# Nanobody mutants against a Necator americanus SCP domain-containing protein

Target sequence: MLVLLILCHLSTTSLSEEYYDVHYCDIMGYLDSKIKKPLQKAIKARVNATLLSYDCFLEDAAGADFINSKQHLSWDSIRPPVLRDAEEQRYEEVAGGVPLFYADDTVILEFVERAAKEWEEYLKTLKLTHYYGCNYDNRMKDGTYKDILVCLFSK

Starting nanobody (numbered sequentially, like the target): EVQLVESGGGLVQPGGSLRLSCAASGRTFRTFFIGWFRQAPGQEREFVALIYLRRGILDYSDSAKGRFTISRDNAKNTVYLQMNSLKPEDTGVYFCAALSNDPGWTLYWGQGTQVTVSS

Computed backbone of the complex, before any changes:
């Protein structure tokens, strides 16, 4: 559907944010669709209520966690107050230096399922009106390469 | 490969006003935010104000709220910081910063513009 999604009447902003579907994020977004699609499925399978909406702004904000380490500012020091209530879920595992979006779909699916399983108790706590967005990086951390997945959840 | 050029700094008396400009160029279409940070001598850079480009959300530090206004001219690809009711503690070098994924998540900085508030 290219038409704007109809959102709850509680907020005009909520209507606009539901139009930020996967297609729009993929054009301007930073999370590869090979990871995003199975991740959304894995998360949705574990949420008690089925109305968790993906948000491209939270995807971008999750990506900010990967700011180049040569800069003196951390995400925490520049995290804006508008995101102060966002809750972070993070999954890290030892990896090679090659990003997952070059891997077979099965490897990618297993990775996102491990992350979603680790977050399962948290995901069961989410209410109907939550929004979320995620990002991924493969980077050197503590002497080894890591695959790092970060999701931000907001009311 | 985002380039940022600040202008508008200067010397002003307490209570005065200044308007800073940040012209952005290069590969700006994947930019998450553009905003302002400042650095006093011997201090670390501190957040002043940001604009999130995708949804136009504005954010301010506690010290900036009510006195400073961030805005954008999309046609000129320029971000402004209107600073009113300036105080001596606002003195410092003001840096424009942009966070973009190009390639990878990179925080780009301008050269800085000096703001001095003294009688």
């Amino acid at each position: 559907m290219l038409v704007l999604l109809i959102l709850c009447h509680l907020s005009t902003t909520s209507l606009s944010e539901e139009y930020y579907d996967v297609h729009y994020c993929d054009i301007m977004g930073y999370l590869d669709s090979k990871i995003k699609k199975p991740l959304q499925k894995a998360i949705k399978a574990r949420v008690n209520a089925t109305l968790l909406s993906y948000d491209c702004f939270l995807e971008d904000a999750a990506g900010a966690d990967f700011i180049n380490s040569k800069q003196h500012l951390s995400w925490d020091s520049i995290r804006p107050p508008v995101l102060r209530d966002a809750e972070e879920q993070r999954y890290e595992e030892v990896a090679g230096g090659v990003p997952l979006f070059y891997a077979d779909d099965t490897v990618i699916l297993e990775f996102v399922e491990r992350a979603a399983k680790e977050w399962e108790e948290y995901l069961k706590t989410l209410k109907l009106t939550h929004y979320y967005g995620c990002n991924y990086d493969n980077r050197m951390k503590d002497g080894t390469y890591k695959d790092i997945l970060v999701c931000l959840f907001s009311k | 490969e985002v380039q940022l050029v600040e202008s508008g700094g200067g010397l002003v008396q307490p209570g005065g006003s200044l308007r800073l400009s940040c012209a952005a160029s290069g590969r700006t279409f994947r930019t998450f935010f553009i905003g302002w940070f400042r650095q006093a001598p011997g201090q670390e850079r501190e957040f002043v104000a940001l604009i999130y480009l995708r949804r136009g959300i504005l954010d301010y530090s506690d010290s900036a709220k009510g006195r400073f206004t961030i805005s954008r001219d999309n046609a000129k690809n320029t971000v402004y910081l209107q600073m009113n009711s300036l105080k001596p503690e606002d003195t410092g070098v003001y840096f424009c910063a942009a966070l973009s994924n190009d390639p990878g998540w990179t925080l780009y900085w301008g050269q800085g513009t000096q703001v001095t508030v003294s009688s």

All structures and binding outcomes here are computer predictions rather than measurements.

## 1. p.Asp59Val

Hypothetically, would p.Asp59Val in CDR2 make this binder worse or better at binding the target?

Result: Far better, by prediction. Asp59 lies against the target's Pro80 and Pro81, whereas valine touches Ile78 and Pro80. The binder's Phe47 and Leu50 also reach Ile78. This nonpolar patch probably suits a hydrocarbon better than a carboxylate, which is costly to strip of water. The mutant becomes the parent.

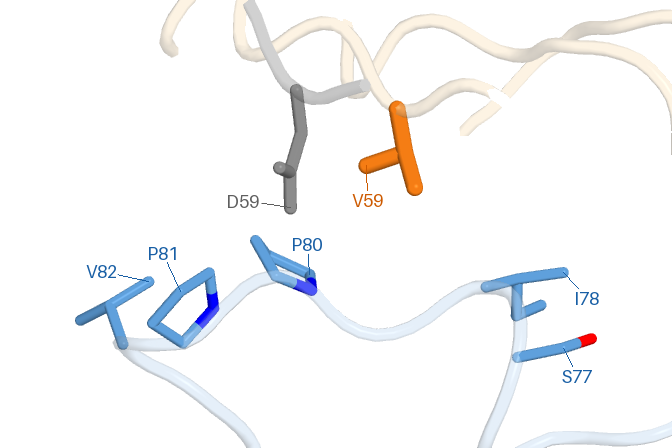
The p.Asp59Val site near target Ile78, Pro80 and Pro81, with the old side chain gray, the new one orange and target residues blue. Dashes in these pictures mark polar contacts in a single prediction; some don't hold up in repeat predictions, and the text doesn't count them.

## 2. p.Phe32Ile

If you tried p.Phe32Ile in CDR1, what outcome would you anticipate?

Result: A predicted improvement in binding. Phenylalanine touches the target's Phe57, Asp60, Ala61 and Ala64; isoleucine keeps Asp60 and Ala64. The pose shifts, and the binder's Trp105 gains target Phe66 and Asn135 while losing Ala64 and a backbone hydrogen bond to Gly63. The smaller side chain may let the nanobody settle better against this helix. The mutation is kept.

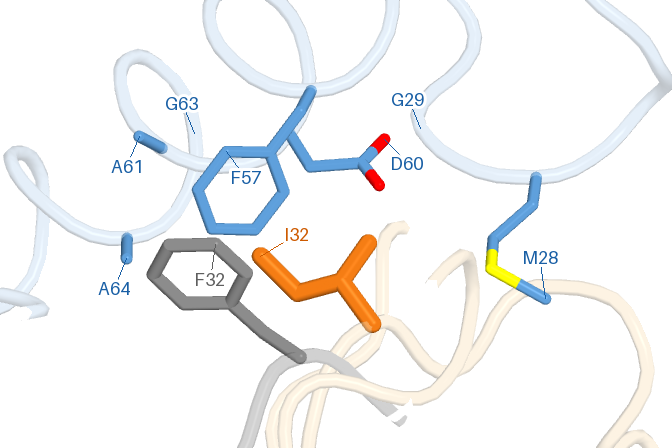
Close-up of p.Phe32Ile with target Phe57, Asp60, Ala61 and Ala64.

## 3. p.Arg30Lys

How would you characterise the impact of p.Arg30Lys, in CDR1, on the bound state?

Result: The modelled bound state is destabilised. Arginine rests against the target's Tyr30, which lysine only grazes, and the binder's Arg54 loses its packing against target Asp60. The charge is unchanged, so arginine's reach and flat guanidinium group are probably what count. The parent stays.

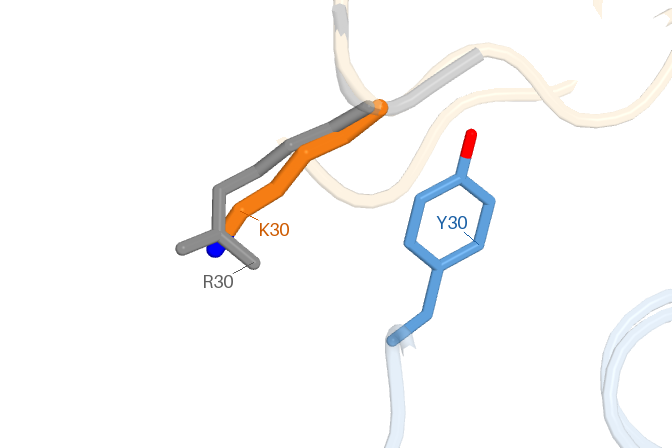
Close-up of p.Arg30Lys with target Tyr30.

## 4. p.Gly104Arg

Might the CDR3 mutant p.Gly104Arg be expected to bind more poorly?

Result: Yes, far poorer binding is expected. Glycine just brushes the target's Asp137. Arginine hydrogen-bonds to the backbone of target Tyr136, but the pose moves: the binder's Trp105 loses its own bond there, and Ile32 and Leu99 leave target Ala64. The loop may need glycine's smallness or flexibility. Gly104 is retained.

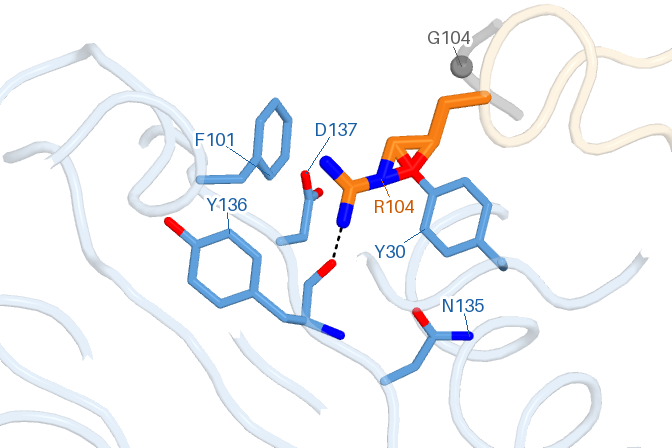
Close-up of p.Gly104Arg with target Asn135, Tyr136 and Asp137, the old binder laid onto the new pose.

## 5. p.Arg54Ser

Would p.Arg54Ser in CDR2 be predicted to make binding worse or better?

Result: Far worse. In the parent, Arg54 forms salt bridges with the target's Asp26 and Asp60, packs against Met28 and Cys56, and hydrogen-bonds to the Cys56 backbone. The mutant cannot be placed reliably. Short, neutral serine presumably cannot span this acidic site, and the mutation is dropped.

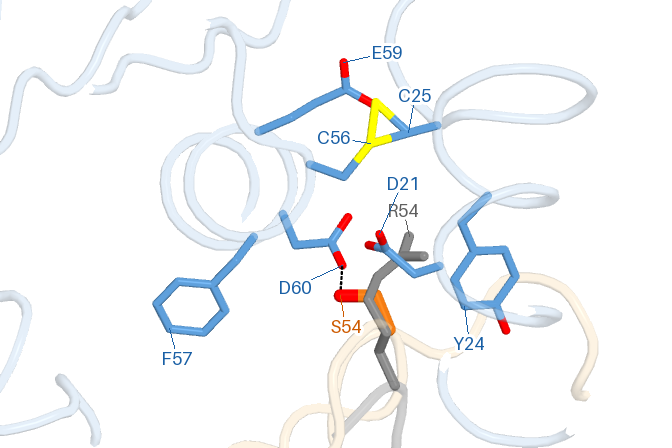
Close-up of p.Arg54Ser with target Tyr24, Cys56, Phe57 and Asp60.

## 6. p.Tyr52Ile

What would you anticipate for binding if you tried p.Tyr52Ile in CDR2?

Result: A large predicted decline. Tyrosine contacts the target's Phe57, Ala64 and Pro80 and hydrogen-bonds to the Ile78 backbone. With isoleucine, no dependable pose emerges. Both ring and hydroxyl are gone, so either loss could be responsible. The parent is unchanged.

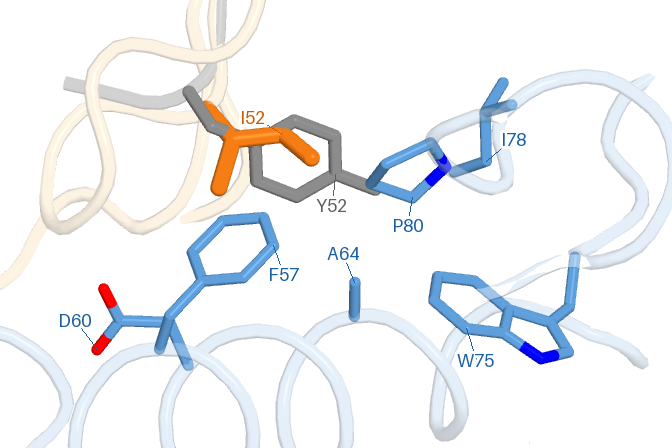
Close-up of p.Tyr52Ile with target Phe57, Ala64, Ile78 and Pro80, the mutant laid onto the parent's pose.

## 7. p.Ile32Glu

How would you describe the effect of p.Ile32Glu on the bound state?

Result: It is predicted to be greatly destabilised. Isoleucine sits against the target's Asp60 and Ala64, while the mutant's placement is uncertain. Glutamate would probably bring a poorly solvated negative charge close to that of Asp60. Ile32 stays.

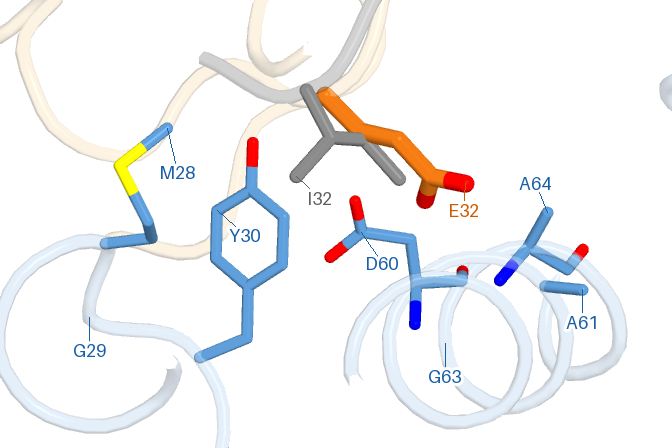
Close-up of p.Ile32Glu with target Met28, Asp60 and Ala64.

## 8. p.Leu99Tyr

Might p.Leu99Tyr in CDR3 be expected to weaken binding?

Result: No; the mutant should bind better. Leucine packs against Ala64 and Ile67 on a target helix. Tyrosine preserves that packing and adds hydrogen bonds to the backbone of Gly63 and Ile67. The gain plausibly comes from adding polar bonds while still covering the nonpolar surface. This mutant is the new parent.

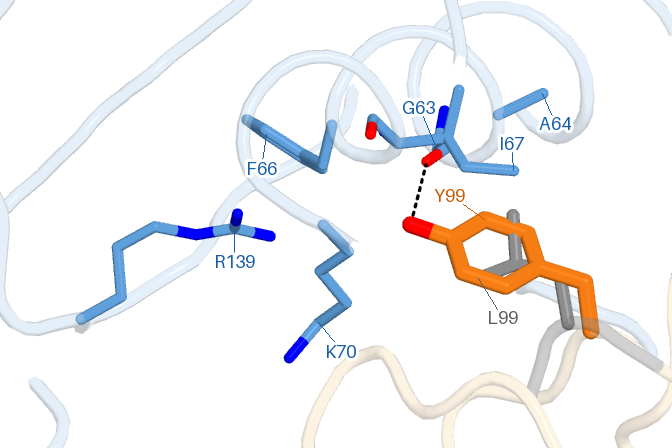
Close-up of p.Leu99Tyr with target Gly63, Ala64 and Ile67.

## 9. p.Gly104Arg

Hypothetically, would p.Gly104Arg make binding worse or better now that the parent carries Tyr99?

Result: Far worse, the prediction says. Where glycine skims target Asp137, arginine now lies against Tyr30 and bonds to its backbone. In the shifted pose, the binder's Ile32 and Tyr52 leave target Ala64, Tyr99 loses its bond to Ile67, and binder Lys65 nears the like-charged target Arg84. In both backgrounds, arginine seems to disrupt more than it adds. The mutation is discarded.

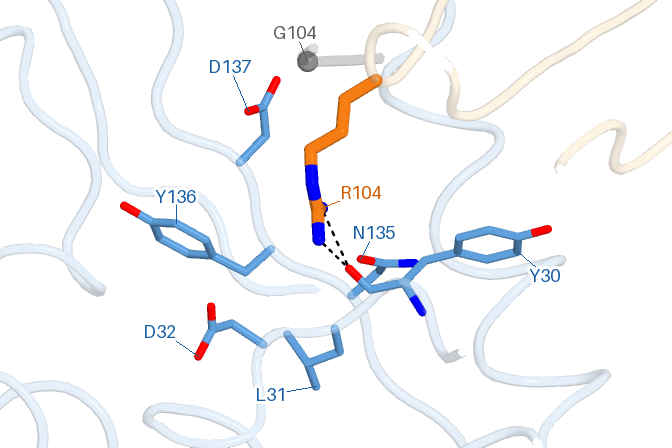
Close-up of p.Gly104Arg with target Tyr30, Tyr136 and Asp137.

## 10. p.Ile32Phe

If you restored the starting residue with p.Ile32Phe, what outcome would you anticipate?

Result: A steep decline in predicted binding. Isoleucine now touches the target's Met28, Asp60 and Ala64; phenylalanine trades Met28 for Ala61. The binder's Tyr52 also loses target Ala64, Arg54 loses packing on Met28, and Trp105 loses its bond to Tyr136. As mutant 2 suggests, the ring may be too bulky for its neighbours to sit well. The parent stands.

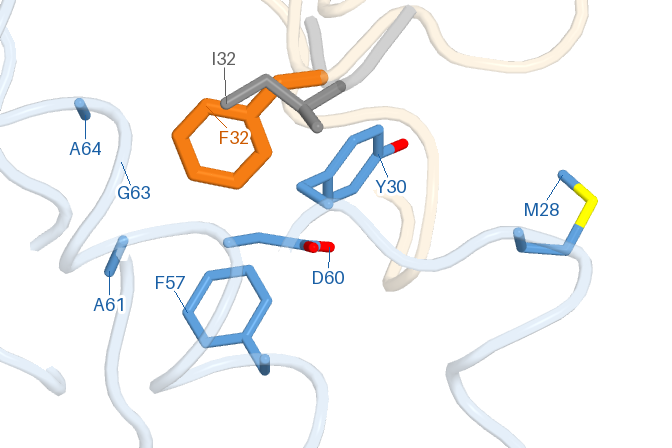
Close-up of p.Ile32Phe with target Met28, Asp60, Ala61 and Ala64.

## 11. p.Arg54Pro

How would you characterise the impact of p.Arg54Pro on the bound state?

Result: The computed bound state is strongly destabilised. Arginine's salt bridges to target Asp26 and Asp60 and its backbone bonds to Met28 and Cys56 give way to packing against Tyr20 and Tyr24. Proline offers neither charge nor a hydrogen-bond donor, which likely explains the loss. Arg54 remains.

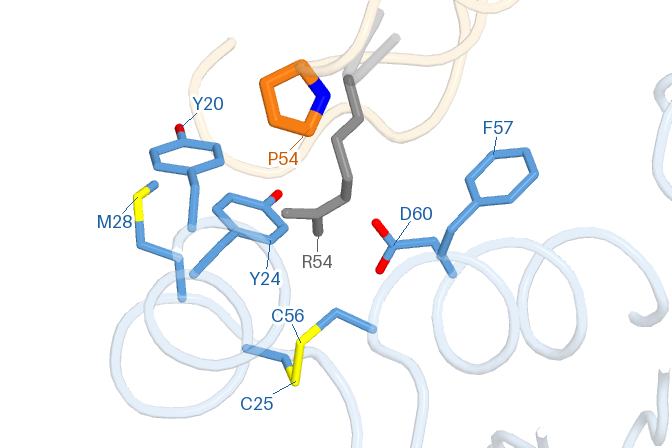
Close-up of p.Arg54Pro with target Tyr20, Tyr24, Met28, Cys56 and Asp60.

## 12. p.Arg55Tyr

Might the CDR2 mutant p.Arg55Tyr be expected to bind more poorly?

Result: No; predicted binding is similar. Arginine and tyrosine both lean on the target's Phe57, so the charge here appears dispensable when that contact survives. With no clear gain, the parent is kept.

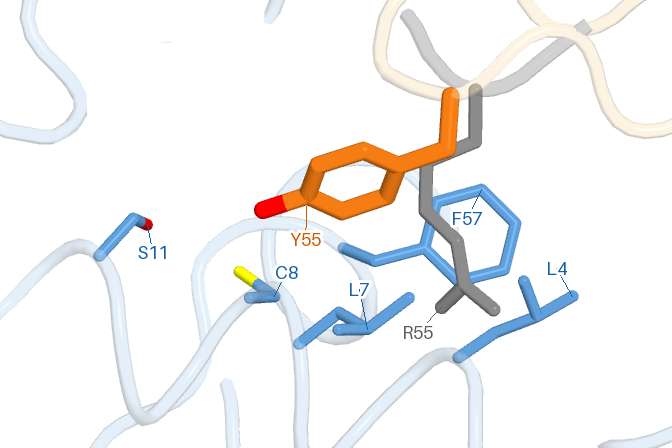
Close-up of p.Arg55Tyr with target Leu4, Leu7, Cys8 and Phe57.

## 13. p.Tyr99Arg

Would p.Tyr99Arg make the nanobody worse or better at binding?

Result: Far worse, as modelled. Tyrosine covers target Ala64 and Ile67 and bonds to the helix backbone, whereas the mutant has no trustworthy pose. Arginine can donate hydrogen bonds too, but its charge probably suits this nonpolar surface less than leucine or tyrosine does. Tyr99 is retained.

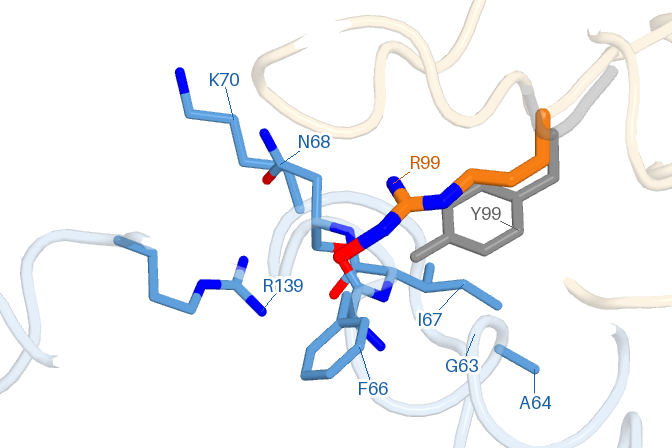
Close-up of p.Tyr99Arg with target Gly63, Ala64, Ile67 and Arg139.

## 14. p.Leu50Trp

If you tried p.Leu50Trp in CDR2, what would you anticipate?

Result: A sharp fall in predicted binding. Leucine packs against the target's Ile78, and the mutant cannot be positioned with confidence. The binder's Phe33, Phe47 and Val59 also surround Ile78, so an indole may not fit. The parent stays.

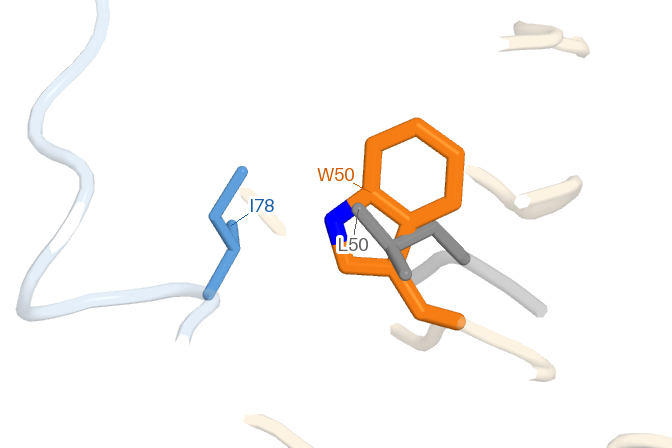
Close-up of p.Leu50Trp with target Ile78.

## 15. p.Arg54Ile

What effect would p.Arg54Ile have on the bound state?

Result: Severe destabilisation is predicted. Isoleucine keeps contact with target Cys56 and Phe57 and adds Tyr24, but forfeits arginine's salt bridges and hydrogen bonds. The binder's Phe47 also leaves target Ile78, and Trp105 leaves Gly29. Together with serine and proline, this suggests that packing cannot replace arginine's polar network. The mutation is dropped.

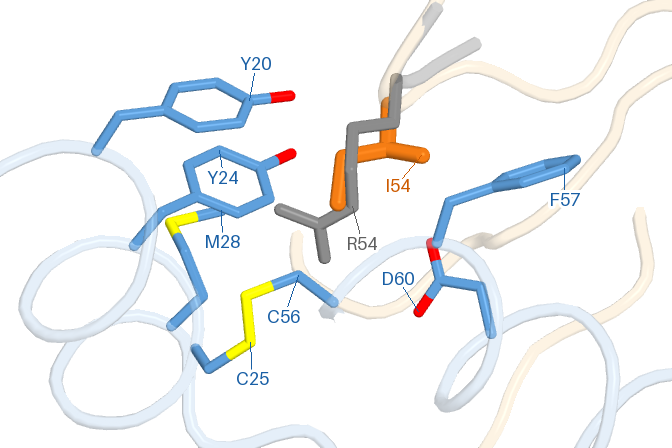
Close-up of p.Arg54Ile with target Tyr24, Cys56, Phe57 and Asp60.

## The best design

Mutant 8, carrying p.Phe32Ile + p.Asp59Val + p.Leu99Tyr, is best overall. Its interface is modelled with confidence, and it is predicted to bind far better than the starting nanobody.

Final sequence: EVQLVESGGGLVQPGGSLRLSCAASGRTFRTIFIGWFRQAPGQEREFVALIYLRRGILVYSDSAKGRFTISRDNAKNTVYLQMNSLKPEDTGVYFCAAYSNDPGWTLYWGQGTQVTVSS

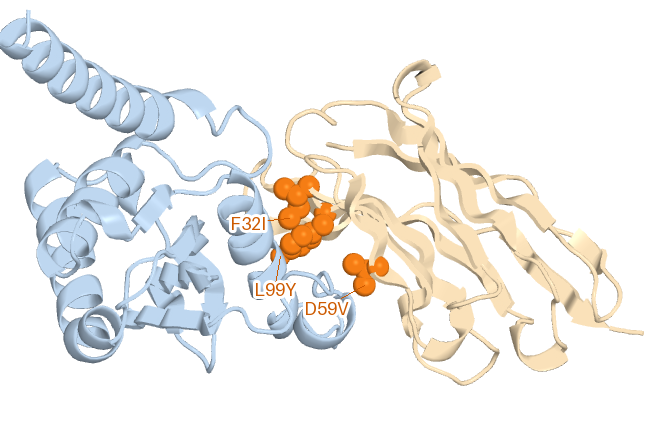
The whole final complex, with the target pale blue, the binder pale orange and side chains that differ from the start as orange spheres.

## What this target wants

The predictions favor arginine at binder position 54, bridging the target's Asp26 and Asp60. Along the target helix from Phe57 to Ile67, they favor a compact hydrophobic residue at binder position 32 and tyrosines at 52 and 99, which combine packing with backbone hydrogen bonds. Around target Ile78, modest nonpolar side chains such as Leu50 and Val59 do well.

The binder's Arg30 is preferred to lysine against target Tyr30, and Gly104 to arginine beside Trp105, whose broad contacts are untested by mutation. Position 55 accepts arginine or tyrosine. The predictions argue against acids at binder positions 32 and 59, arginine at 99 or 104, bulky rings at 32 or 50, and giving up the charge at 54.